# Fitting a minibinder to a HAD-like protein

The starting design is a 69-residue minibinder that lays four strands across helices and loops of its target, a HAD-like protein from Suillineae.

Target sequence: MTQPQEVLTVDAILFDLDGTLIDSTPGVISAWKIFAEEYKLGPHLPIVQRTHGRRLTDTLKDETICNIQDTQLLGSEIIRFEDLVIEGNPVALEGAVEFLTQLDAHEDMRTRWTIVTSASRYYATQCIPKCKIPVPTLGFVTADDVTEGKPKSTPYLEGAKRLGIDVTKCLVIEDAPSGIQSGNNAGAKTLAVCTSHNREDFENCTEEIKRPTYIVDDLTRVRVNWVKENDIGKIQLTIDTRRGSDASVIL

Starting design: VKYREEYPQYNNYFKFYYEEEGDFKKKFLFQAYLGLDNKVTIRLILMERDLKTKRARLYEKKGEVELPN

Computed backbone of the complex, before any changes:
């Protein structure tokens, strides 16, 4: 029985960071443990649950959470929260280091990928090496580099620009609906990983601009190879879109 | 491309310094990378936290240096 596999050739790959390459959840839990105690919010795990998927700025400003309205204090607390997340030992997601190492070690592919994150440069510059994620050869895009964030096209357009590659020849890999929308708005193909959202959330999405081109459980379902099409080098992806229950192996 | 092979130290370089002195904790982040336009981008970020007030600030400098042809 042949498993369903999709084959795609692209000129470059643009990766989201949090939820796609790294799992910052342990650090987020640790940070909320400290913040919940200091701001007298009660048990931290319900706060983690209530804040899941929300922007850090919004959660710190939320009147039912930290209620921080002073701009200077808010900026300072964002830095402190980010430091606590980093100190909470974020880890690479399964398959991420192996996948990126393969790209980064290959002479032709190492300049054909980068990271495009909504996180600050302060955070990303520390988290990437801490999680043993290869540092993109041509640099990476953070919130500090763009005037508009996801779901606007601007971040992924900037990522492609850094590589000198037409964004319509790129694959965006993302875990969040807003990131998929950002990639689609830019004219890229998009691949969703189901690390933070259920596969059904992507499969049942009625908004076309939020529909990924491909859905996989995680990056272990994707293989890359360097190929030539009419003597032009390209990245070939082999994508196993099987549902998780068929491929899920708990050791 | 030519400079990537001759000057690998410019391809992507991160340096982290952590310092705690008196009432302050400081982090220095240095990033340098060589772009396709033959320019080296340099970013310096200083985080400074006052340990008494717990307040922190970021200072960032960005520079570009074009390599010789």
């Amino acid at each position: 029985m042949t498993q369903p596999q999709e084959v795609l050739t692209v000129d470059a790959i643009l990766f989201d960071l949090d939820g796609t390459l790294i799992d910052s959840t342990p650090g987020v839990i640790s940070a909320w443990k400290i913040f919940a105690e200091e701001y007298k919010l009660g048990p931290h795990l319900p706060i983690v649950q209530r804040t899941h998927g929300r922007r850090l700025t919004d959660t710190l400003k939320d009147e039912t959470i930290c209620n921080i309205q002073d701009t200077q204090l808010l900026g300072s607390e964002i830095i402190r929260f980010e430091d606590l997340v980093i100190e909470g030992n974020p880890v690479a997601l399964e398959g991420a280091v192996e996948f990126l190492t393969q790209l980064d070690a290959h002479e032709d592919m190492r300049t054909r990928w980068t990271i495009v994150t909504s996180a600050s440069r302060y955070y990303a510059t520390q988290c990437i090496p801490k999680c043993k994620i290869p540092v993109p050869t041509l640099g990476f895009v953070t919130a500090d580099d763009v005037t508009e964030g996801k779901p606007k096209s601007t971040p992924y357009l900037e990522g492609a620009k850094r590589l000198g590659i037409d964004v319509t020849k790129c694959l965006v890999i993302e875990d969040a609906p807003s990131g998929i929308q950002s990639g689609n708005n830019a004219g890229a193909k998009t691949l969703a990983v189901c690390t933070s959202h259920n596969r059904e959330d992507f499969e049942n999405c009625t908004e076309e601009i939020k529909r990924p081109t491909y859905i996989v459980d995680d990056l272990t379902r994707v293989r890359v190879n360097w190929v030539k099409e009419n003597d032009i080098g390209k990245i070939q992806l082999t994508i196993d879109t099987r549902r998780g229950s068929d491929a899920s192996v708990i050791l | 491309v030519k400079y990537r092979e001759e000057y690998p130290q410019y391809n992507n370089y991160f340096k982290f310094y952590y310092e705690e002195e008196g009432d302050f904790k400081k982090k220095f982040l240095f990033q340098a990378y060589l772009g396709l336009d033959n320019k080296v981008t340099i970013r310096l970020i200083l985080m400074e936290r006052d340990l008494k007030t717990k307040r922190a600030r970021l200072y960032e400098k960005k520079g570009e240096v074009e390599l010789p042809n």

The binder's Leu29, Ile45, Met47 and Leu58 gather around the target's Tyr122, while its Lys27 and Arg49 form salt bridges with the target's Asp83. The sheet also covers a charged patch made of target residues Arg121, Asp144, Asp145 and Arg162.

Every structure and outcome here reflects a computed view of the interface, not a laboratory measurement. Each candidate is made from the template, the best design so far, and compared with it. All edits are to the binder, and every residue numbered 70 or higher is the target's.

## 1. F14Q and K27N

Phe14 rests against the target's Thr125, Pro129, Val135 and Phe140. Lys27 pairs with Asp83 and hydrogen-bonds to Tyr122 and Gln126. Does a candidate with F14Q and K27N gain or lose affinity?

It is predicted to lose affinity, so the template stands. The binder sits differently, with Gln14 against Arg121 and Asn27 bonded to the backbone of Lys161 and Arg162. Removing an aromatic contact and a salt bridge probably loosens the original arrangement, though the two effects cannot be separated.

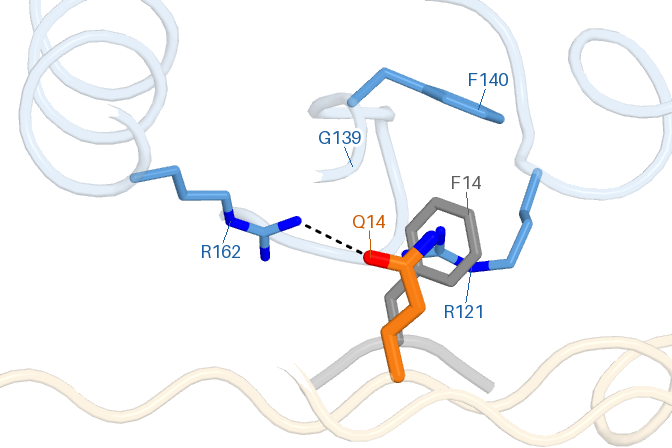
F14Q, with the old binder laid onto the new pose, shows the old side chain in gray, the new one in orange, and target residues Arg121, Gly139, Phe140 and Arg162 in blue. Each close-up shows one of several predicted models, with close polar atoms joined by dashes; some don't hold up in repeat predictions, and the text doesn't count them.

## 2. N12Y

Asn12, in a loop, touches the target's Val135 and Thr137 and hydrogen-bonds to the backbone of Pro136. Is N12Y one to keep or toss?

Toss it; predicted binding is far worse. The candidate has no reliable placement on the target. A bulky ring may be unable to approach the backbone as the small amide does.

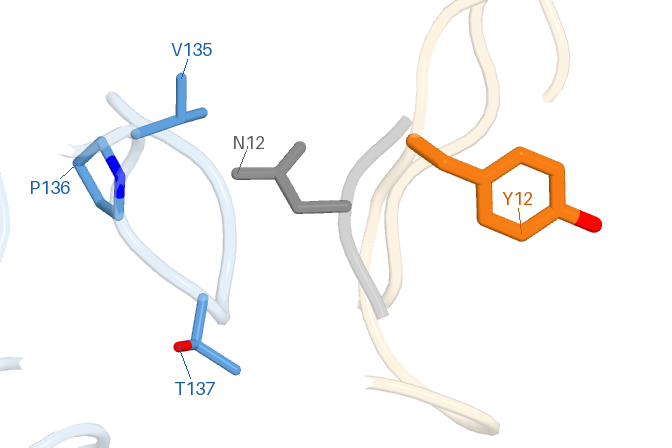
N12Y is laid onto the earlier pose, beside target residues Val135, Pro136 and Thr137.

## 3. Q31E and E60Q

Gln31, on strand 2, hydrogen-bonds to the target's Arg121. Glu60, on strand 4, lies near the similarly negative Asp144. How do Q31E and E60Q look for binding?

Promising: predicted binding improves, and this candidate becomes the template. Glu31 forms a salt bridge with Arg121, and Gln60 hydrogen-bonds to Asp144. Elsewhere, the binder's Phe16 comes away from Thr125 and Pro129, and its Lys62 lies near the positive Arg162. Adding an attraction and relieving a repulsion plausibly outweigh these costs, but neither edit can take the credit alone.

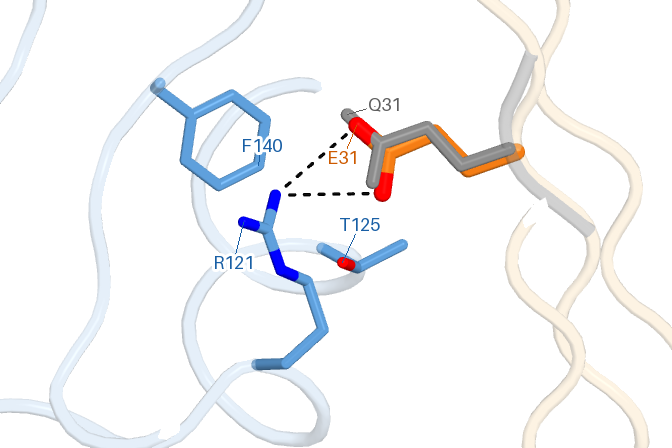
Q31E is shown with target residues Arg121, Thr125 and Phe140.

## 4. I45T

Ile45, on strand 3, nestles against the target's Arg121 and Tyr122. Does I45T raise or lower affinity?

It lowers predicted affinity sharply and is dropped. No dependable complex emerges. Threonine is branched like isoleucine but smaller and polar, which suggests that this position needs nonpolar bulk.

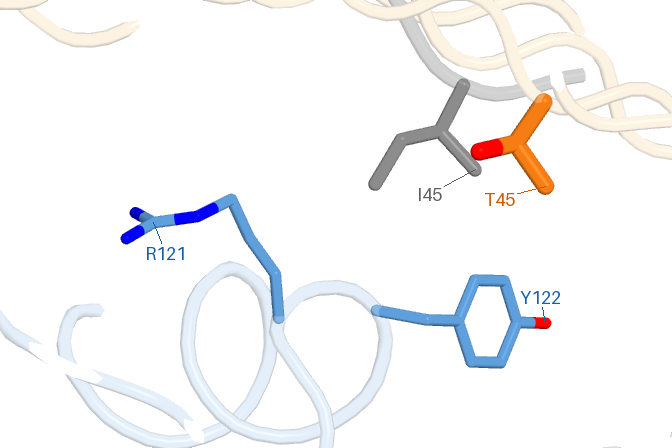
I45T is shown with target residues Arg121 and Tyr122.

## 5. K25M

Lys25, on strand 2, makes no consistent contact with the target. Should K25M stay or go?

It goes, as modelled binding worsens greatly. The binder adopts another position, where Met25 grazes the target's Leu163 and Gly164. The contacts do not explain so large a loss.

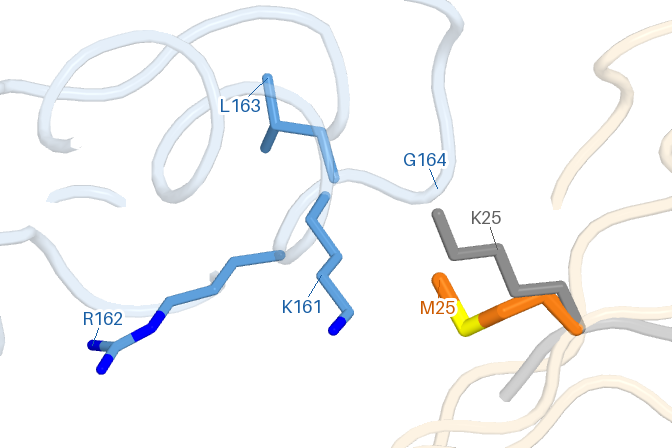
K25M appears with target residues Lys161, Arg162, Leu163 and Gly164, with the old binder laid onto the new pose.

## 6. Q60D

Gln60 hydrogen-bonds to the target's Asp144. What is the outlook for Q60D?

Very poor; predicted binding deteriorates steeply, and Gln60 stays. The candidate finds no convincing fit. Aspartate restores a negative charge near Asp144 and has a shorter reach, so it probably trades a hydrogen bond for repulsion.

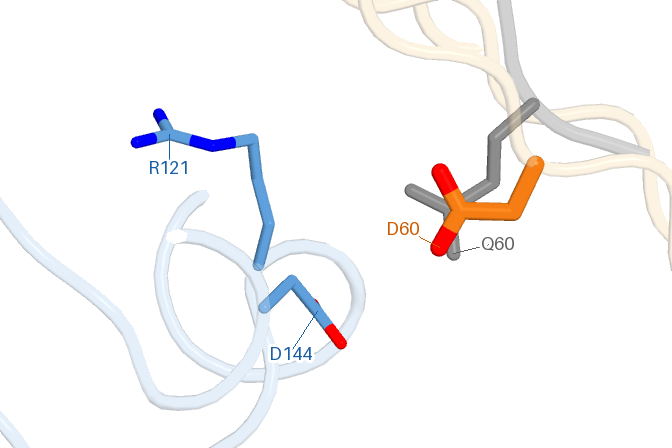
Q60D is shown with target residues Arg121 and Asp144.

## 7. R55L

Arg55, on strand 4, only brushes the target's Asp70, Gln72, Leu73 and Ser76. Is affinity gained or lost with R55L?

A great deal is lost in the prediction, and the template holds. The binder's placement becomes uncertain. Arginine may suit this mostly polar edge better than leucine, but such light contacts hardly account for the result.

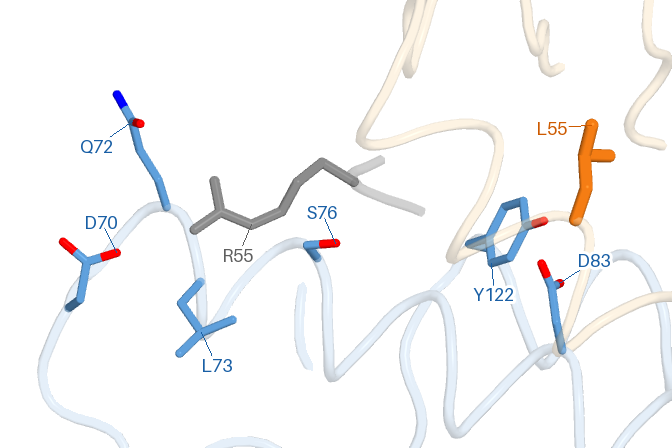
R55L is laid onto the earlier pose, with target residues including Asp70, Gln72, Leu73 and Ser76.

## 8. N12L and Q60Y

In this template, Asn12 lightly touches the target's Thr137, and Gln60 bonds to Asp144. N12L with Q60Y: keep or toss?

Toss; computed binding is much worse, with no trustworthy arrangement of the two chains. Both edits replace an amide with a more hydrophobic group, which may cost polar interactions. Either or both could be responsible.

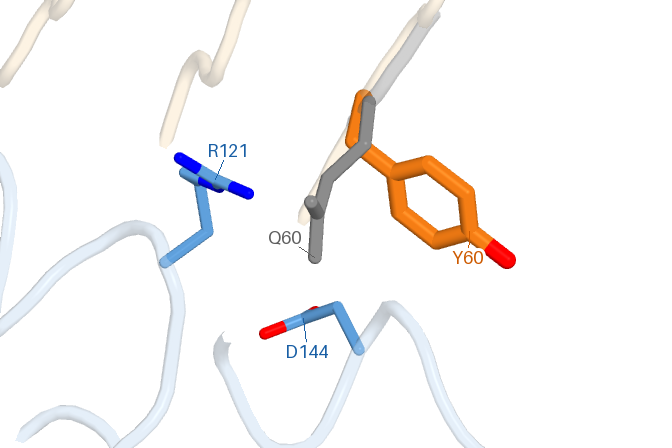
Q60Y is laid onto the earlier pose, beside target residues Arg121 and Asp144.

## 9. M47W

Met47, on strand 3, lies against the target's Ile79 and Tyr122. How does M47W look?

Poor: binding is expected to fall heavily, so Met47 stays. No clear binding position remains. The large, rigid indole probably cannot fit a space that flexible methionine adapts to.

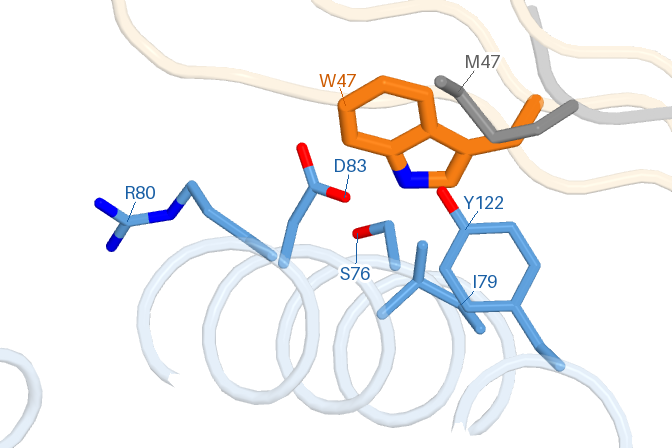
M47W is shown with target residues Ser76, Ile79, Arg80, Asp83 and Tyr122.

## 10. Y10R and K27Q

Tyr10, in a loop, skims the target's Asp104 and Val135, while Lys27 engages Asp83, Tyr122 and Gln126. Do Y10R and K27Q together add affinity or cost it?

They cost a great deal of predicted affinity, and neither is kept. The complex is too uncertain to give contacts. Losing lysine's charge is a plausible cause, but this pair alone cannot establish that.

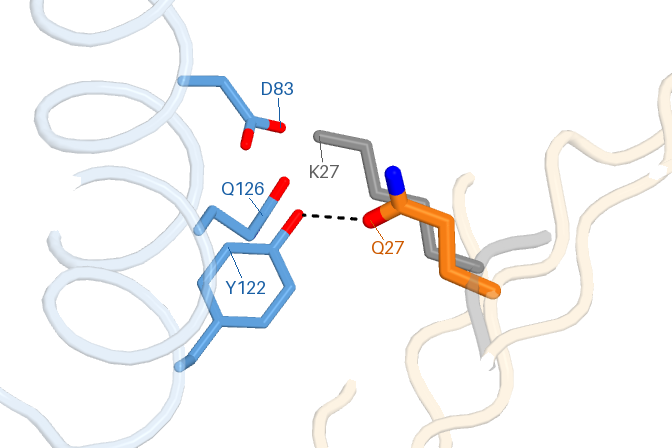
K27Q is shown with target residues Asp83, Tyr122 and Gln126.

## 11. K27Q

Lys27 forms a salt bridge with the target's Asp83, leans on Tyr122, and hydrogen-bonds to Tyr122 and Gln126. Is K27Q worth keeping by itself?

No; predicted binding worsens. Gln27 retains only the bond to Gln126, suggesting that lysine's charge and reach tie these target residues together. The loss is milder than in the previous candidate, so Y10R appears to add harm in that pairing.

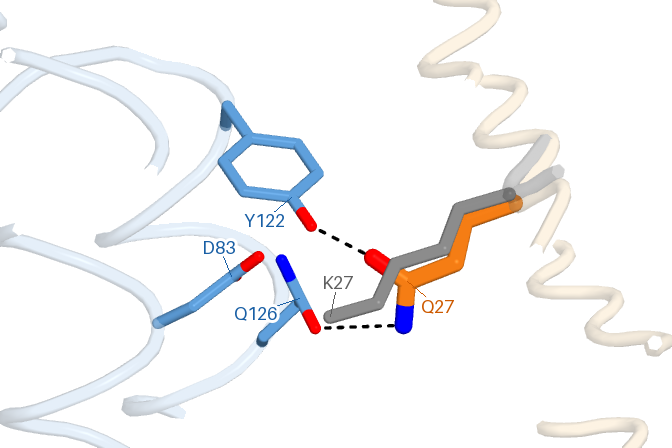
K27Q alone is shown with target residues Asp83, Tyr122 and Gln126.

## 12. A56Y

Ala56, on strand 4, touches the target's Ile79 and hydrogen-bonds through its backbone to Ser76. How does binding fare with A56Y?

Poorly; modelled binding declines, and alanine stays. Tyr56 keeps the backbone bond and presses on Ser76, Ile79 and Arg80, while the binder's Arg55 settles against Ser76. However, its Arg49 loses the salbridge partner Asp83. The added bulk seems to disturb a neighbouring interaction worth more than the new packing.

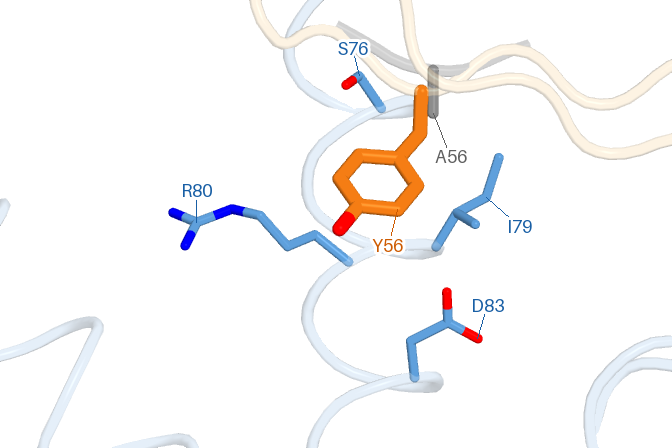
A56Y is shown with target residues Ser76, Ile79, Arg80 and Asp83.

## 13. F16N

Phe16, on strand 1, has no lasting target contact in this template. Does F16N gain or lose affinity?

Neither: predicted affinity is about the same, and the template is retained. Asn16 just reaches the target's Thr125, Gln126 and Pro129. The ring apparently contributes little here.

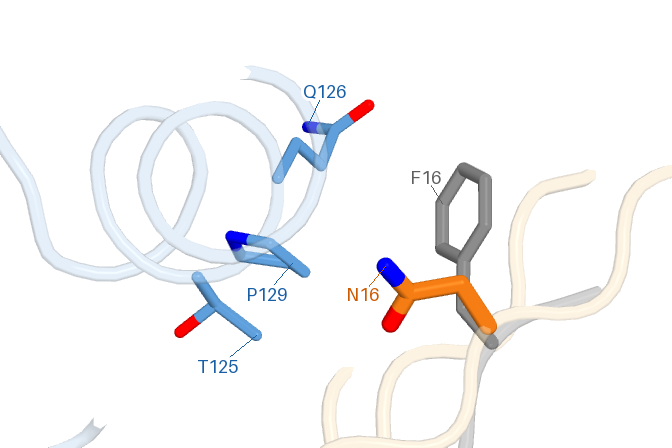
F16N is shown with target residues Thr125, Gln126 and Pro129.

## 14. M47K and Q60T

Met47 contacts the target's Ile79 and Tyr122, and Gln60 bonds to Asp144. Should M47K and Q60T be kept or discarded?

Discarded; predicted binding is far weaker, and the binder cannot be placed reliably. Lysine may bring charge into a nonpolar contact, and threonine may be too short to reach Asp144. Their separate effects are unknown.

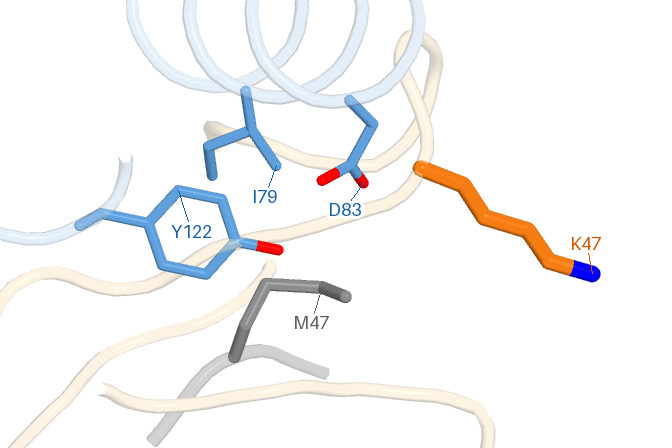
M47K is laid onto the earlier pose, beside target residues Ile79, Asp83 and Tyr122.

## 15. E31W

Glu31 forms a salt bridge with the target's Arg121. What are the prospects for E31W?

Very poor; computed binding drops steeply, and the edit is left behind. Trp31 lies against Thr125 and Pro129 but no longer engages Arg121. That packing probably cannot replace the lost polar interaction.

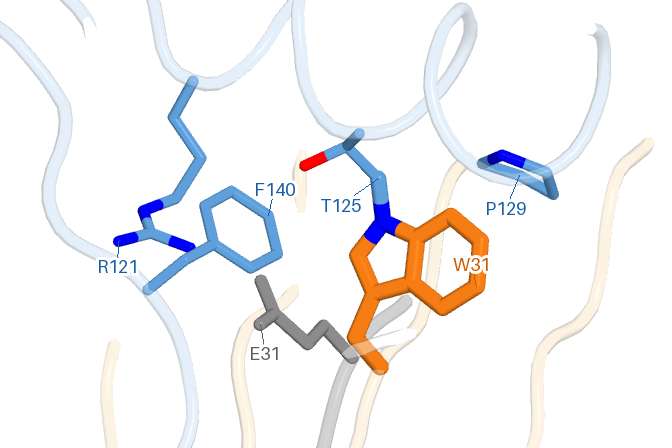
E31W is shown with target residues Arg121, Thr125, Pro129 and Phe140.

## 16. E31Y

The template still pairs Glu31 with the target's Arg121. Does affinity rise or fall with E31Y?

It stays roughly level in the prediction, so Glu31 remains. Tyr31 hydrogen-bonds to Arg121 and rests against it, Thr125 and Phe140. The binder's Phe16 returns to Thr125 and Pro129, its Leu34 makes a backbone-to-backbone hydrogen bond with Thr137, and its Lys62 is no longer near Arg162. Compared with tryptophan, this suggests that a ring is tolerated if it preserves a polar link to Arg121.

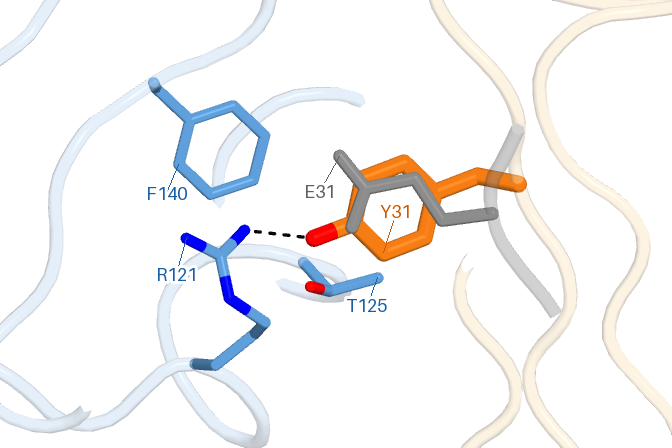
E31Y is shown with target residues Arg121, Thr125 and Phe140.

## 17. R43Y

Arg43, on strand 3, forms a salt bridge with the target's Asp145, lies against Arg121, and is close to the positive charges of both Arg121 and Arg162. R43Y: keep or toss?

Keep; predicted binding improves greatly, making this the new template. Tyr43 still lies against Arg121 and now hydrogen-bonds to Arg162. The binder's Lys15 and Glu31 gain hydrogen bonds to Thr125, and Lys15 also meets Val135. Relief from repulsion, together with the new bonds, likely outweighs the lost salt bridge.

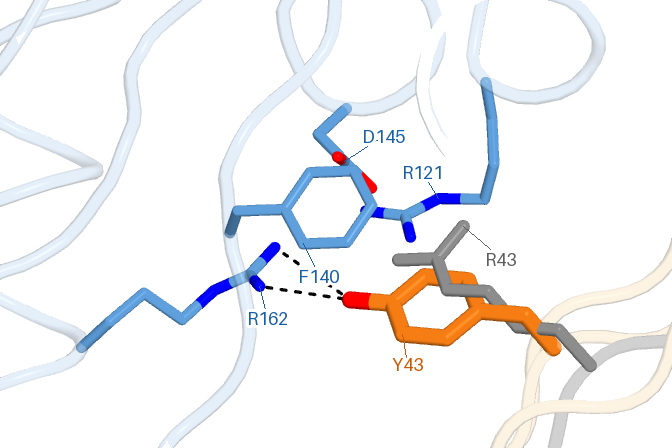
R43Y is shown with target residues Arg121, Phe140, Asp145 and Arg162.

## 18. K26R

Lys26, on strand 2, has no regular contact with the target. How does K26R look for binding?

Unremarkable, with predicted binding essentially unchanged, so the template stands. Arg26 makes no consistent contact either, which probably explains why exchanging one positive side chain for another matters little.

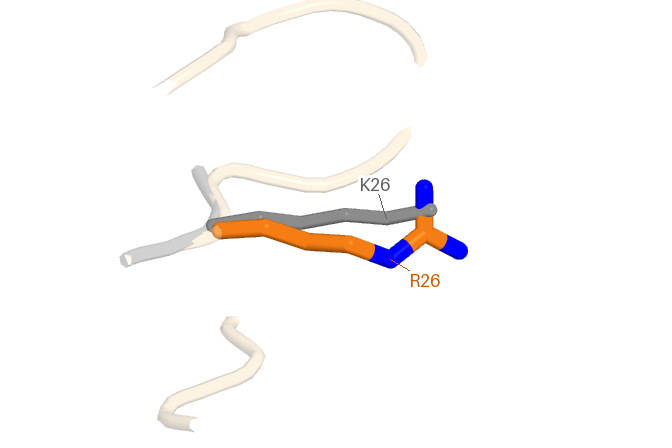
K26R is shown with no target residue near enough to draw.

## What the target wants from a binder

The best design overall is candidate 17, which carries Q31E, R43Y and E60Q. Its interface is modelled with confidence, and it is predicted to bind far better than the starting design.

Final design: VKYREEYPQYNNYFKFYYEEEGDFKKKFLFEAYLGLDNKVTIYLILMERDLKTKRARLYQKKGEVELPN

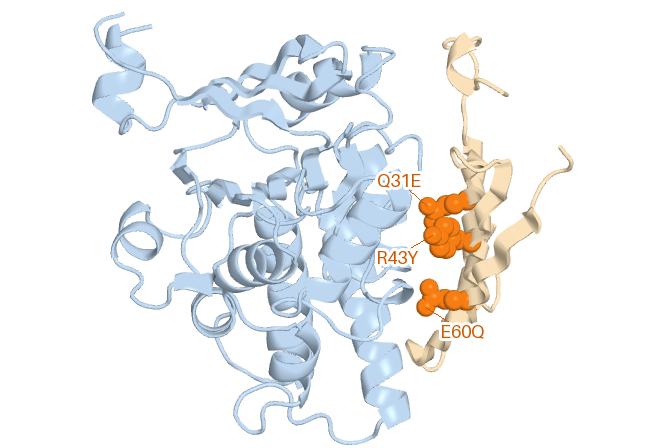
The final complex shows the target in pale blue and the binder in pale orange, with side chains that differ from the start as orange spheres.

The predictions favor a nonpolar centre of moderately sized side chains, with the binder's Leu29, Ile45, Met47 and Leu58 around the target's Tyr122. Beside it, they favor long, positive side chains at binder positions 27 and 49 to pair with the target's Asp83, and small Ala56 against Ile79.

At the target's charged patch, the predictions favor matching each local charge. Binder position 31 suits glutamate or tyrosine, either of which bonds to Arg121. Position 43 suits neutral tyrosine beside Arg121 and Arg162, and position 60 suits glutamine facing Asp144.

They disfavor a positive charge at binder position 43, a negative one at 60, a small polar residue at 45, and loss of the lysine at 27. Extra bulk also fares badly as tryptophan at 31 or 47, or tyrosine at 12 or 56. Binder positions 16 and 26 tolerate the edits tried, but sparse contact does not guarantee freedom. The predictions favor keeping Lys25 and Arg55, which in the final design meet the target's Glu87 and Leu73, respectively.